Interviewer: The starting design is an antibody Fv against a putative phosphoglycerate mutase from Bacillales.

Target: MQITVIRHLPTEWNKKTWLQGRQDIELSQVSEGLLKGIAVNQKVLHKLAPFDLVLASTLQRTHQTANLYGYTYELEGLLDELDFGPFEGVPKKNLIEKYGEVWFENPRELVLGESLKNLEKRIVMFLDKYQKYTNILAFGHGSWIRAMISYANYGDINQMNKIEVVNNACITLSIET

Starting design: VH: QVQLQESGPGLVKPSETLSLTCTVSGFIVSRSPWHWVRQAPGKGLEWLGVIYRALRTVYNTPFTSRLTISVDTSKNQFSLKLSSVTAADTAVYYCARGKFGSIEHWGQGTLVTVSS VL: EIVLTQSPDFQSVTPKEKVTITCRASQSDDNDLHWYQQKPDQSPKLLIKHASKLESGIPSRFSGSGSGTDFTLTINSLEAEDAATYYCQQYDGGRTTFGQGTKLEIK

In silico complex, binder last:
């Protein structure tokens, strides 16, 4: 199974470094630089096409991103961003100040709006659910994508916060099914 | 069609190193998680460890100091080495393919007896 | 470290009866639990994954349920071929744990 994931374009909360989670924030205005980034990624996607399935999370920012790329999509709740709970609308630095080393080294120990173990479970369930598809395109979220990469490579999500996934990142993974 | 075949000595002397190899066909060994599980005669299943995509090994806690799991990509094989064995290490050893949290494909198992 | 405790350890059963086997995890937290059948002198066989998802090719008389710390494997109408040892298995952060097993024998 090949999966290509795109992290949604920036929102105003991304620009402020505010955690979004399950809050249904819309994309900010798309800059010329972002349009160039989309065009670069579209060339990559054309070389990877055809996709057997195109997915987006239930959150608007992934839908708006998919539309800007020119894709129709099906909704998947398993792709929803980490529920940051009380940290939604709060600068990311406040979360890091509270949890410190645990956020980077042992995120699986944390419980926010959902447990990080539940985020891992959602990733496992997503991969199992779609394992029969050969080539998938998914529009998703930063924490989810970082966790998926960590899981796929290391068997858990504990490395997720040592991986960088910028807005509009396009990442392709091969997973044996 | 995934096929897993354990191979190695059926008899190992106490204090020596138990060494087994699993030959994989139908899948590329560096692209899946691969487990070793054992079962002592008349006992339950005991997980020994796993190697994820040739990148990360995880061992069951009692075996951390004695167990090594490795991959040979050129032969499409993965291996187990258990040092300093005793009679308590007598068991049927299974190699197996992991998938999304479960263990889907199992080898037939090979009995390893530890005795003088 | 999570410990899985199965109940009962052993049960003598009559064909056509409903059989229930339980598995309890020592800790809560989104346990990803799977069930296996092992017949004498055979390798284990995956029956149910993710607590309730029946594996392809497994008879519909097998079902799984549960969440949190408490999980159940049910055989609705036992057949003679179901005499085996059954194991639960959890996945947690790259680690795997098996329950101690439940042996079913036919009366």

How does it sit?

Designer: With each chain numbered sequentially, heavy F100 in CDR-H3 rests against target L127, D128, Q131 and I175. CDR-H2 covers target N153 to D156, and CDR-H1 meets target E176 and T177. The light chain adds salt bridges to target R108, K117 and D128. All structures and binding changes here are computed, not measured. Each candidate is compared with the template, the best design so far.

Interviewer: How does predicted binding shift, if at all, with heavy K99L?

Designer: It shifts upward, and this candidate becomes the template. The CDR-H3 lysine hydrogen-bonds to target Q131 and lies against target T177. Leucine keeps only the T177 contact, while heavy R31 gains a salt bridge to target E176. Nonpolar contact may be worth more here than the lysine's charge and hydrogen bond.

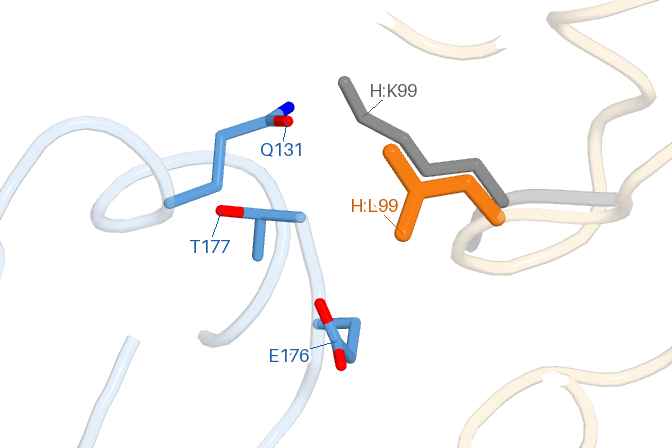
Heavy K99L is shown with the old side chain gray, the new one orange, and target Q131, E176 and T177 blue. Only one of the repeated predictions is pictured each time, with dashes for its possible hydrogen bonds; the description keeps to bonds found in a majority of the models.

Interviewer: Is heavy G101W/light D32P predicted to bind less well than the template?

Designer: Yes, less well, so neither swap is kept. Heavy G101 only grazes target Y151, whereas tryptophan lies against target E120, K121 and V124. In CDR-L1, proline loses the aspartate's faint touch on target V124. Backbone hydrogen bonds appear elsewhere, but heavy R31 loses its salt bridge and heavy R53 its bond to target S174. The added bulk or the proline's rigidity could be shifting the fit, but their effects can't be separated.

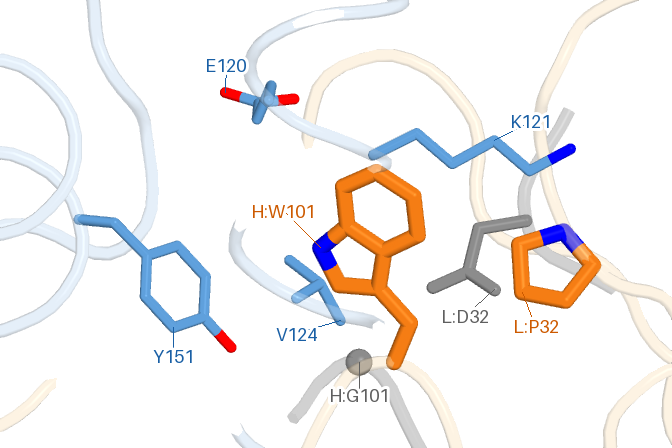
Heavy G101W/light D32P is shown with target E120, K121, V124 and Y151.

Interviewer: True or false: heavy F100H changes predicted binding very little.

Designer: False; it deteriorates sharply, and phenylalanine stays. In the template, that ring nestles among target L127, D128, Q131, I175 and T177. With histidine, the antibody can't be placed reliably, so there are no new contacts to read. I infer that a smaller, more polar ring is a poor partner for the target's leucine and isoleucine.

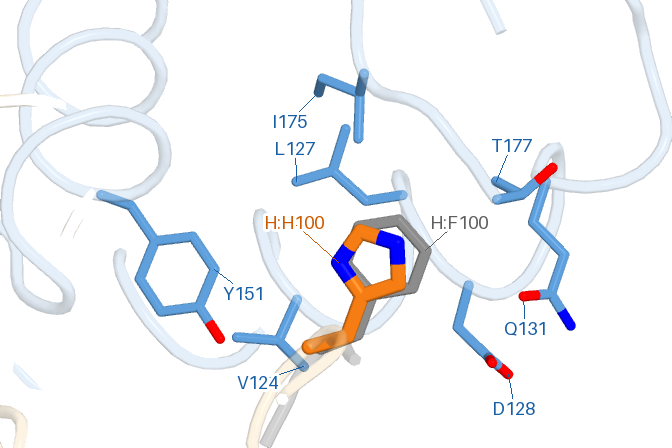
Heavy F100H is shown among target V124, L127, D128, Q131, Y151, I175 and T177.

Interviewer: Would heavy Y52L be preferred over the template for engaging the target?

Designer: No, the template is predicted to bind better. This CDR-H2 tyrosine lies against target Y154 and G155, which leucine only brushes. The light chain gains some polar contacts, but heavy R53 and R97 lose hydrogen bonds to the target backbone. Glycine leaves the backbone accessible, and a flat ring probably covers that surface better than a branched side chain does.

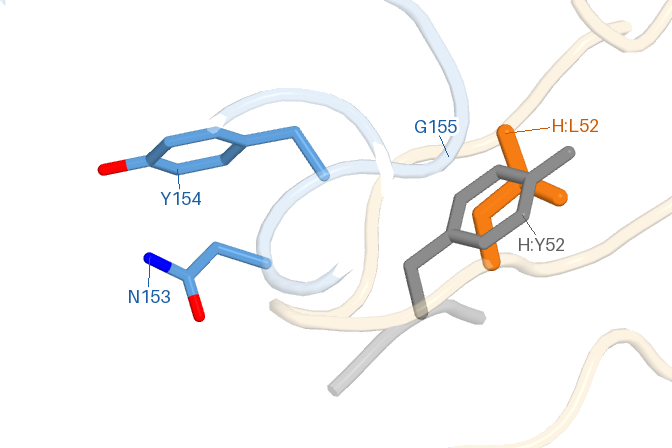
Heavy Y52L is shown beside target N153, Y154 and G155.

Interviewer: Is the heavy S32Q candidate expected to be a stronger binder than the template?

Designer: No, much weaker, and it is set aside. The CDR-H1 serine just skims target E176, and glutamine leaves the docking uncertain. So faint a contact doesn't explain the drop, though there may be no room for a longer side chain.

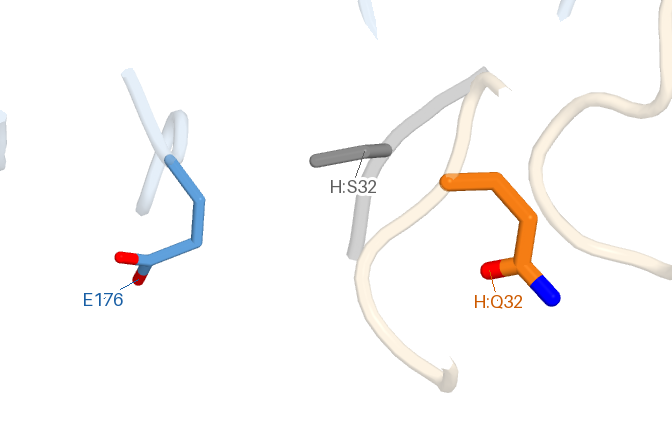
Heavy S32Q is shown near target E176.

Interviewer: Is modelled binding better after light G93Y, or not?

Designer: It's far worse, so glycine remains. This CDR-L3 residue lies just within reach of target R108, E120, G155 and D156, and tyrosine yields no dependable arrangement of the complex. Glycine fits tight spaces and allows unusual backbone angles, and a large ring could defeat either role.

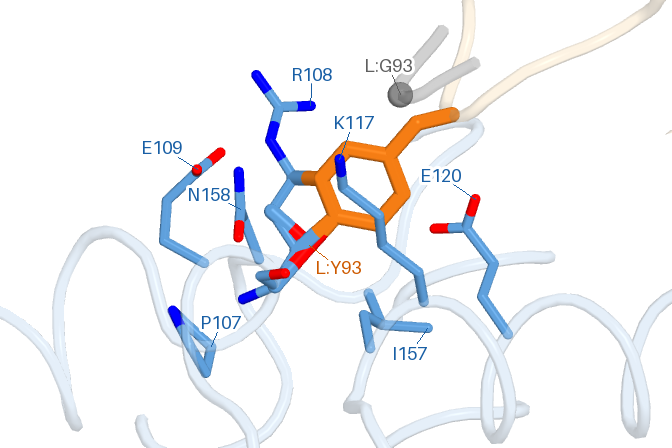
Light G93Y is shown with nearby target residues, including R108, K117 and E120.

Interviewer: Which way, if any, does predicted binding move with heavy F100Q/light D30K?

Designer: Steeply downward, and the template stands. The swaps remove the heavy F100 ring and a CDR-L1 aspartate that hydrogen-bonds to target S115 and touches target K117 and N118. No trustworthy placement emerges. Glutamine may be too polar for the ring's site, and lysine may be repelled by target K117, but this candidate can't apportion the blame.

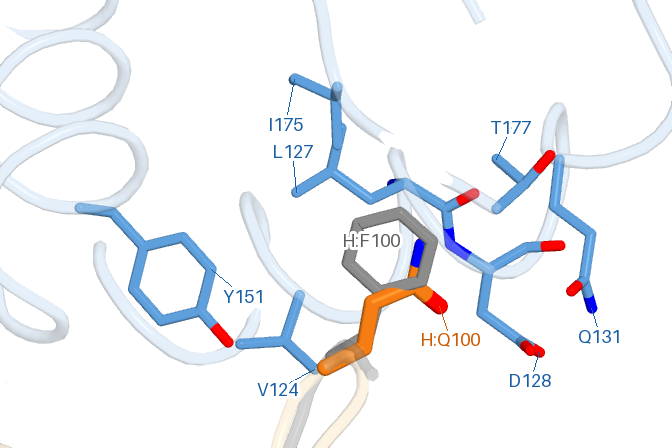
Heavy F100Q is shown among target V124, L127, D128, Q131, Y151, I175 and T177.

Interviewer: Is light Y91L expected to bind less well than the template?

Designer: No, about as well, though the swap isn't carried forward. The CDR-L3 tyrosine leans on target Y151 and hydrogen-bonds to the backbone of target G155. Leucine makes no lasting contact, while heavy R53 picks up target A152. Either that compensates, or the tyrosine contributes less than its contacts suggest.

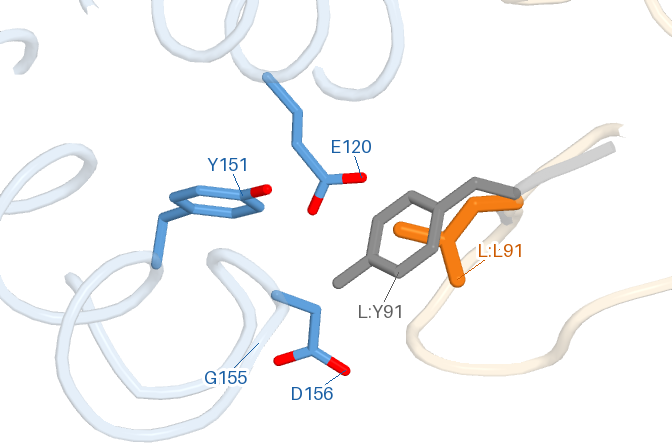
Light Y91L is shown with target E120, Y151, G155 and D156.

Interviewer: True or false: light D32Y makes very little difference to computed binding.

Designer: False; it improves, and the swap joins heavy K99L in the template. Aspartate hardly reaches target V124, whereas tyrosine settles against target K121, although light K49 no longer presses on target D128. Lysine has a long hydrocarbon stem beneath its charge, which plausibly gives the ring a surface to lie on.

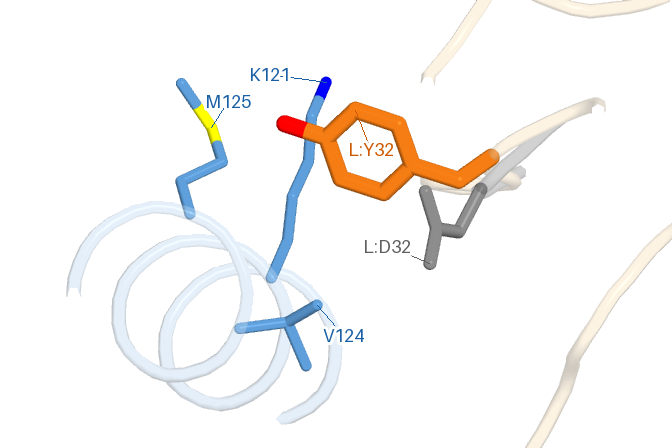
Light D32Y is shown beside target K121, V124 and M125.

Interviewer: Would light Y32H be preferred over this template?

Designer: No; neither is predicted to bind better, so tyrosine stays. Histidine keeps the contact with target K121 and also meets target V124. This suggests that the target helix accepts either ring, with no special need for the tyrosine hydroxyl.

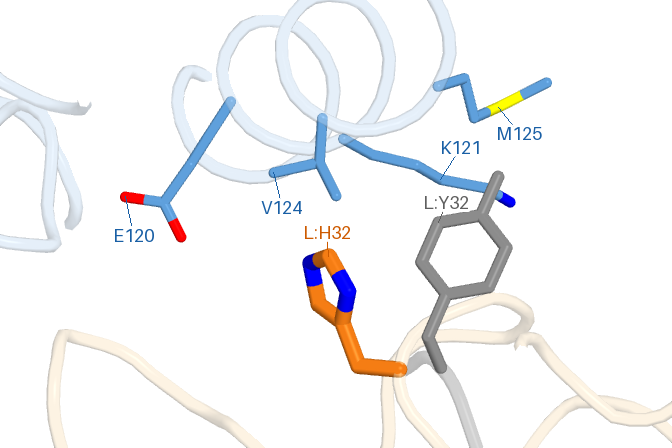
Light Y32H is shown with target E120, K121, V124 and M125.

Interviewer: Is heavy Y52L/light D29S predicted to be a stronger binder than the template?

Designer: No, far weaker, and both swaps are dropped. They take away the ring against target Y154 and G155 and the salt bridge from light D29 to target K117, leaving the binding orientation in doubt. Leucine alone hurts an earlier template, so it is a likely contributor. The serine's share is unknown.

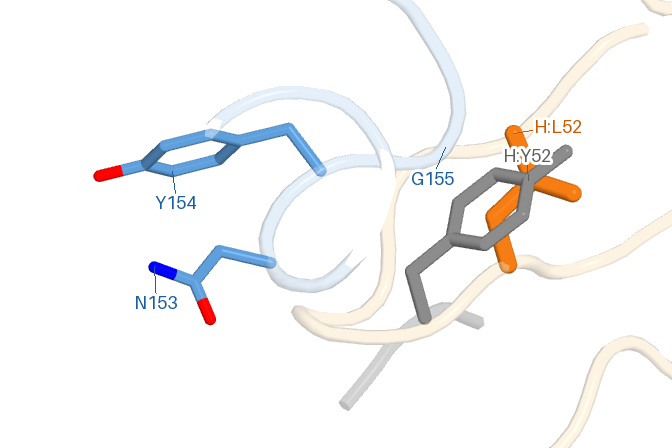
Heavy Y52L is shown next to target N153, Y154 and G155.

Interviewer: After heavy A54W, is computed binding better, or not?

Designer: It's much worse, and alanine is retained. This CDR-H2 residue tucks against target N153 and Y154, and its backbone hydrogen-bonds to that of N153. The tryptophan candidate has no convincing fit. Such a bond needs the two backbones close together, and a bulky side chain probably prevents that approach.

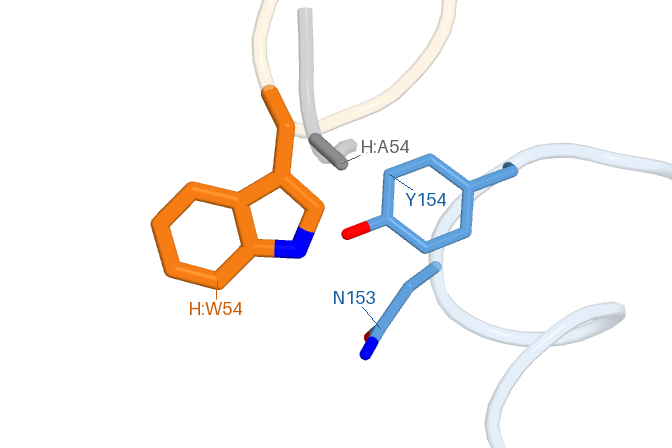
Heavy A54W is shown beside target N153 and Y154.

Interviewer: How does heavy Y52F shift predicted binding, if it does?

Designer: Upward, and it enters the template. Phenylalanine covers target Y154 and G155 as tyrosine does, while light Y91 loses its contact with target Y151. The hydroxyl appears dispensable, but the contacts don't explain why removing it helps.

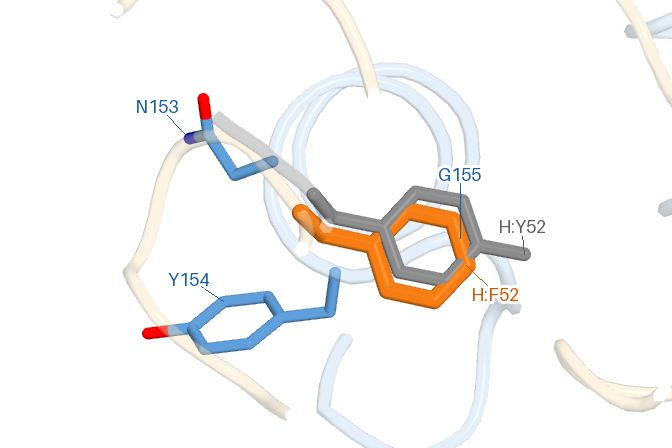
Heavy Y52F is shown with target N153, Y154 and G155.

Interviewer: Does heavy F52L bind less well than the template in the prediction?

Designer: Yes, far less well, so phenylalanine stays. Without the ring against target Y154 and G155, the complex can't be modelled with confidence. Both residues are hydrophobic, so the aromatic shape seems to be what matters. Leucine alone also produces the kind of large drop seen when it is paired with light D29S.

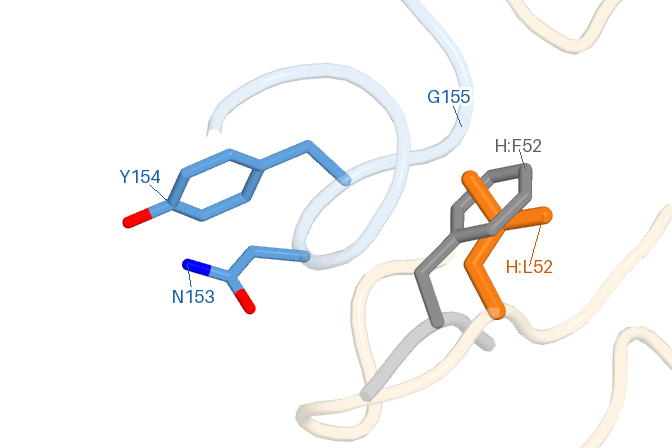
Heavy F52L is shown near target N153, Y154 and G155.

Interviewer: True or false: heavy I28T/G101S changes expected binding very little.

Designer: False; it improves, and both swaps are kept. In CDR-H1, isoleucine merely grazes target E176, while threonine hydrogen-bonds to it through its own backbone. In CDR-H3, serine keeps glycine's faint touch on target Y151 and also brushes target V124. Heavy F100 trades its contact with target T177 for a backbone hydrogen bond to target Y151. Light Y91 also regains Y151, and light D29 meets target K121. The loops may be settling differently, but neither swap can take the credit alone.

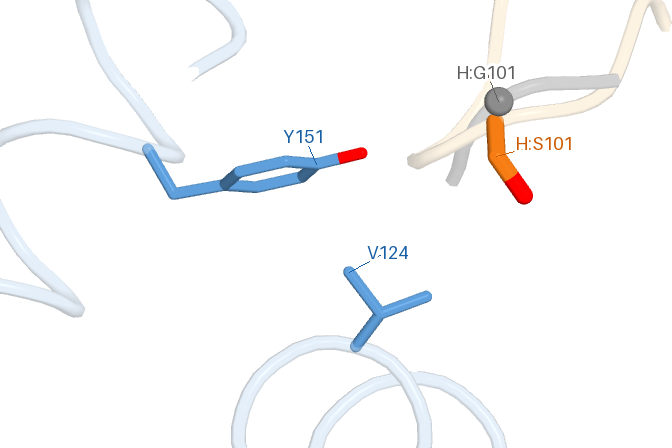
Heavy G101S is shown beside target V124 and Y151.

Interviewer: Which design comes out best overall?

Designer: The one carrying heavy I28T/Y52F/K99L/G101S and light D32Y. It is predicted to bind far better than the start, and its interface is modelled with confidence.

Final design: VH: QVQLQESGPGLVKPSETLSLTCTVSGFTVSRSPWHWVRQAPGKGLEWLGVIFRALRTVYNTPFTSRLTISVDTSKNQFSLKLSSVTAADTAVYYCARGLFSSIEHWGQGTLVTVSS VL: EIVLTQSPDFQSVTPKEKVTITCRASQSDDNYLHWYQQKPDQSPKLLIKHASKLESGIPSRFSGSGSGTDFTLTINSLEAEDAATYYCQQYDGGRTTFGQGTKLEIK

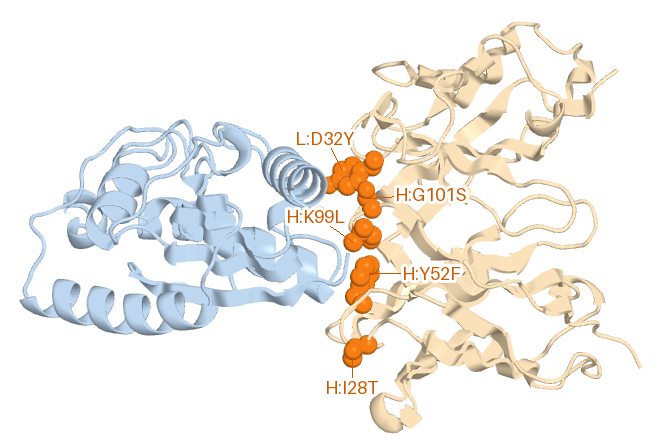
The whole final complex is shown with the target pale blue, the binder pale orange, and side chains that differ from the start as orange spheres.

Interviewer: What does this target want from a binder?

Designer: The predictions favor phenylalanine at heavy 100, against target L127, D128 and I175, and at heavy 52, over target Y154 and G155. They favor tyrosine or histidine at light 32, beside the helix bearing target K121 and V124, and leucine over lysine at heavy 99, next to target T177. Heavy T28 and S101 are supported only as a pair. Around these, salt bridges join heavy R56 to target D156, and light D29, K49 and D92 to target K121, D128 and R108 respectively, though no candidate isolates their worth. Light 91 tolerates leucine.

The predictions argue against leucine at heavy 52 and polar replacements at heavy 100. They also favor keeping heavy S32, heavy A54 and light G93 small, since the larger side chain tried at each brings a large loss in predicted binding.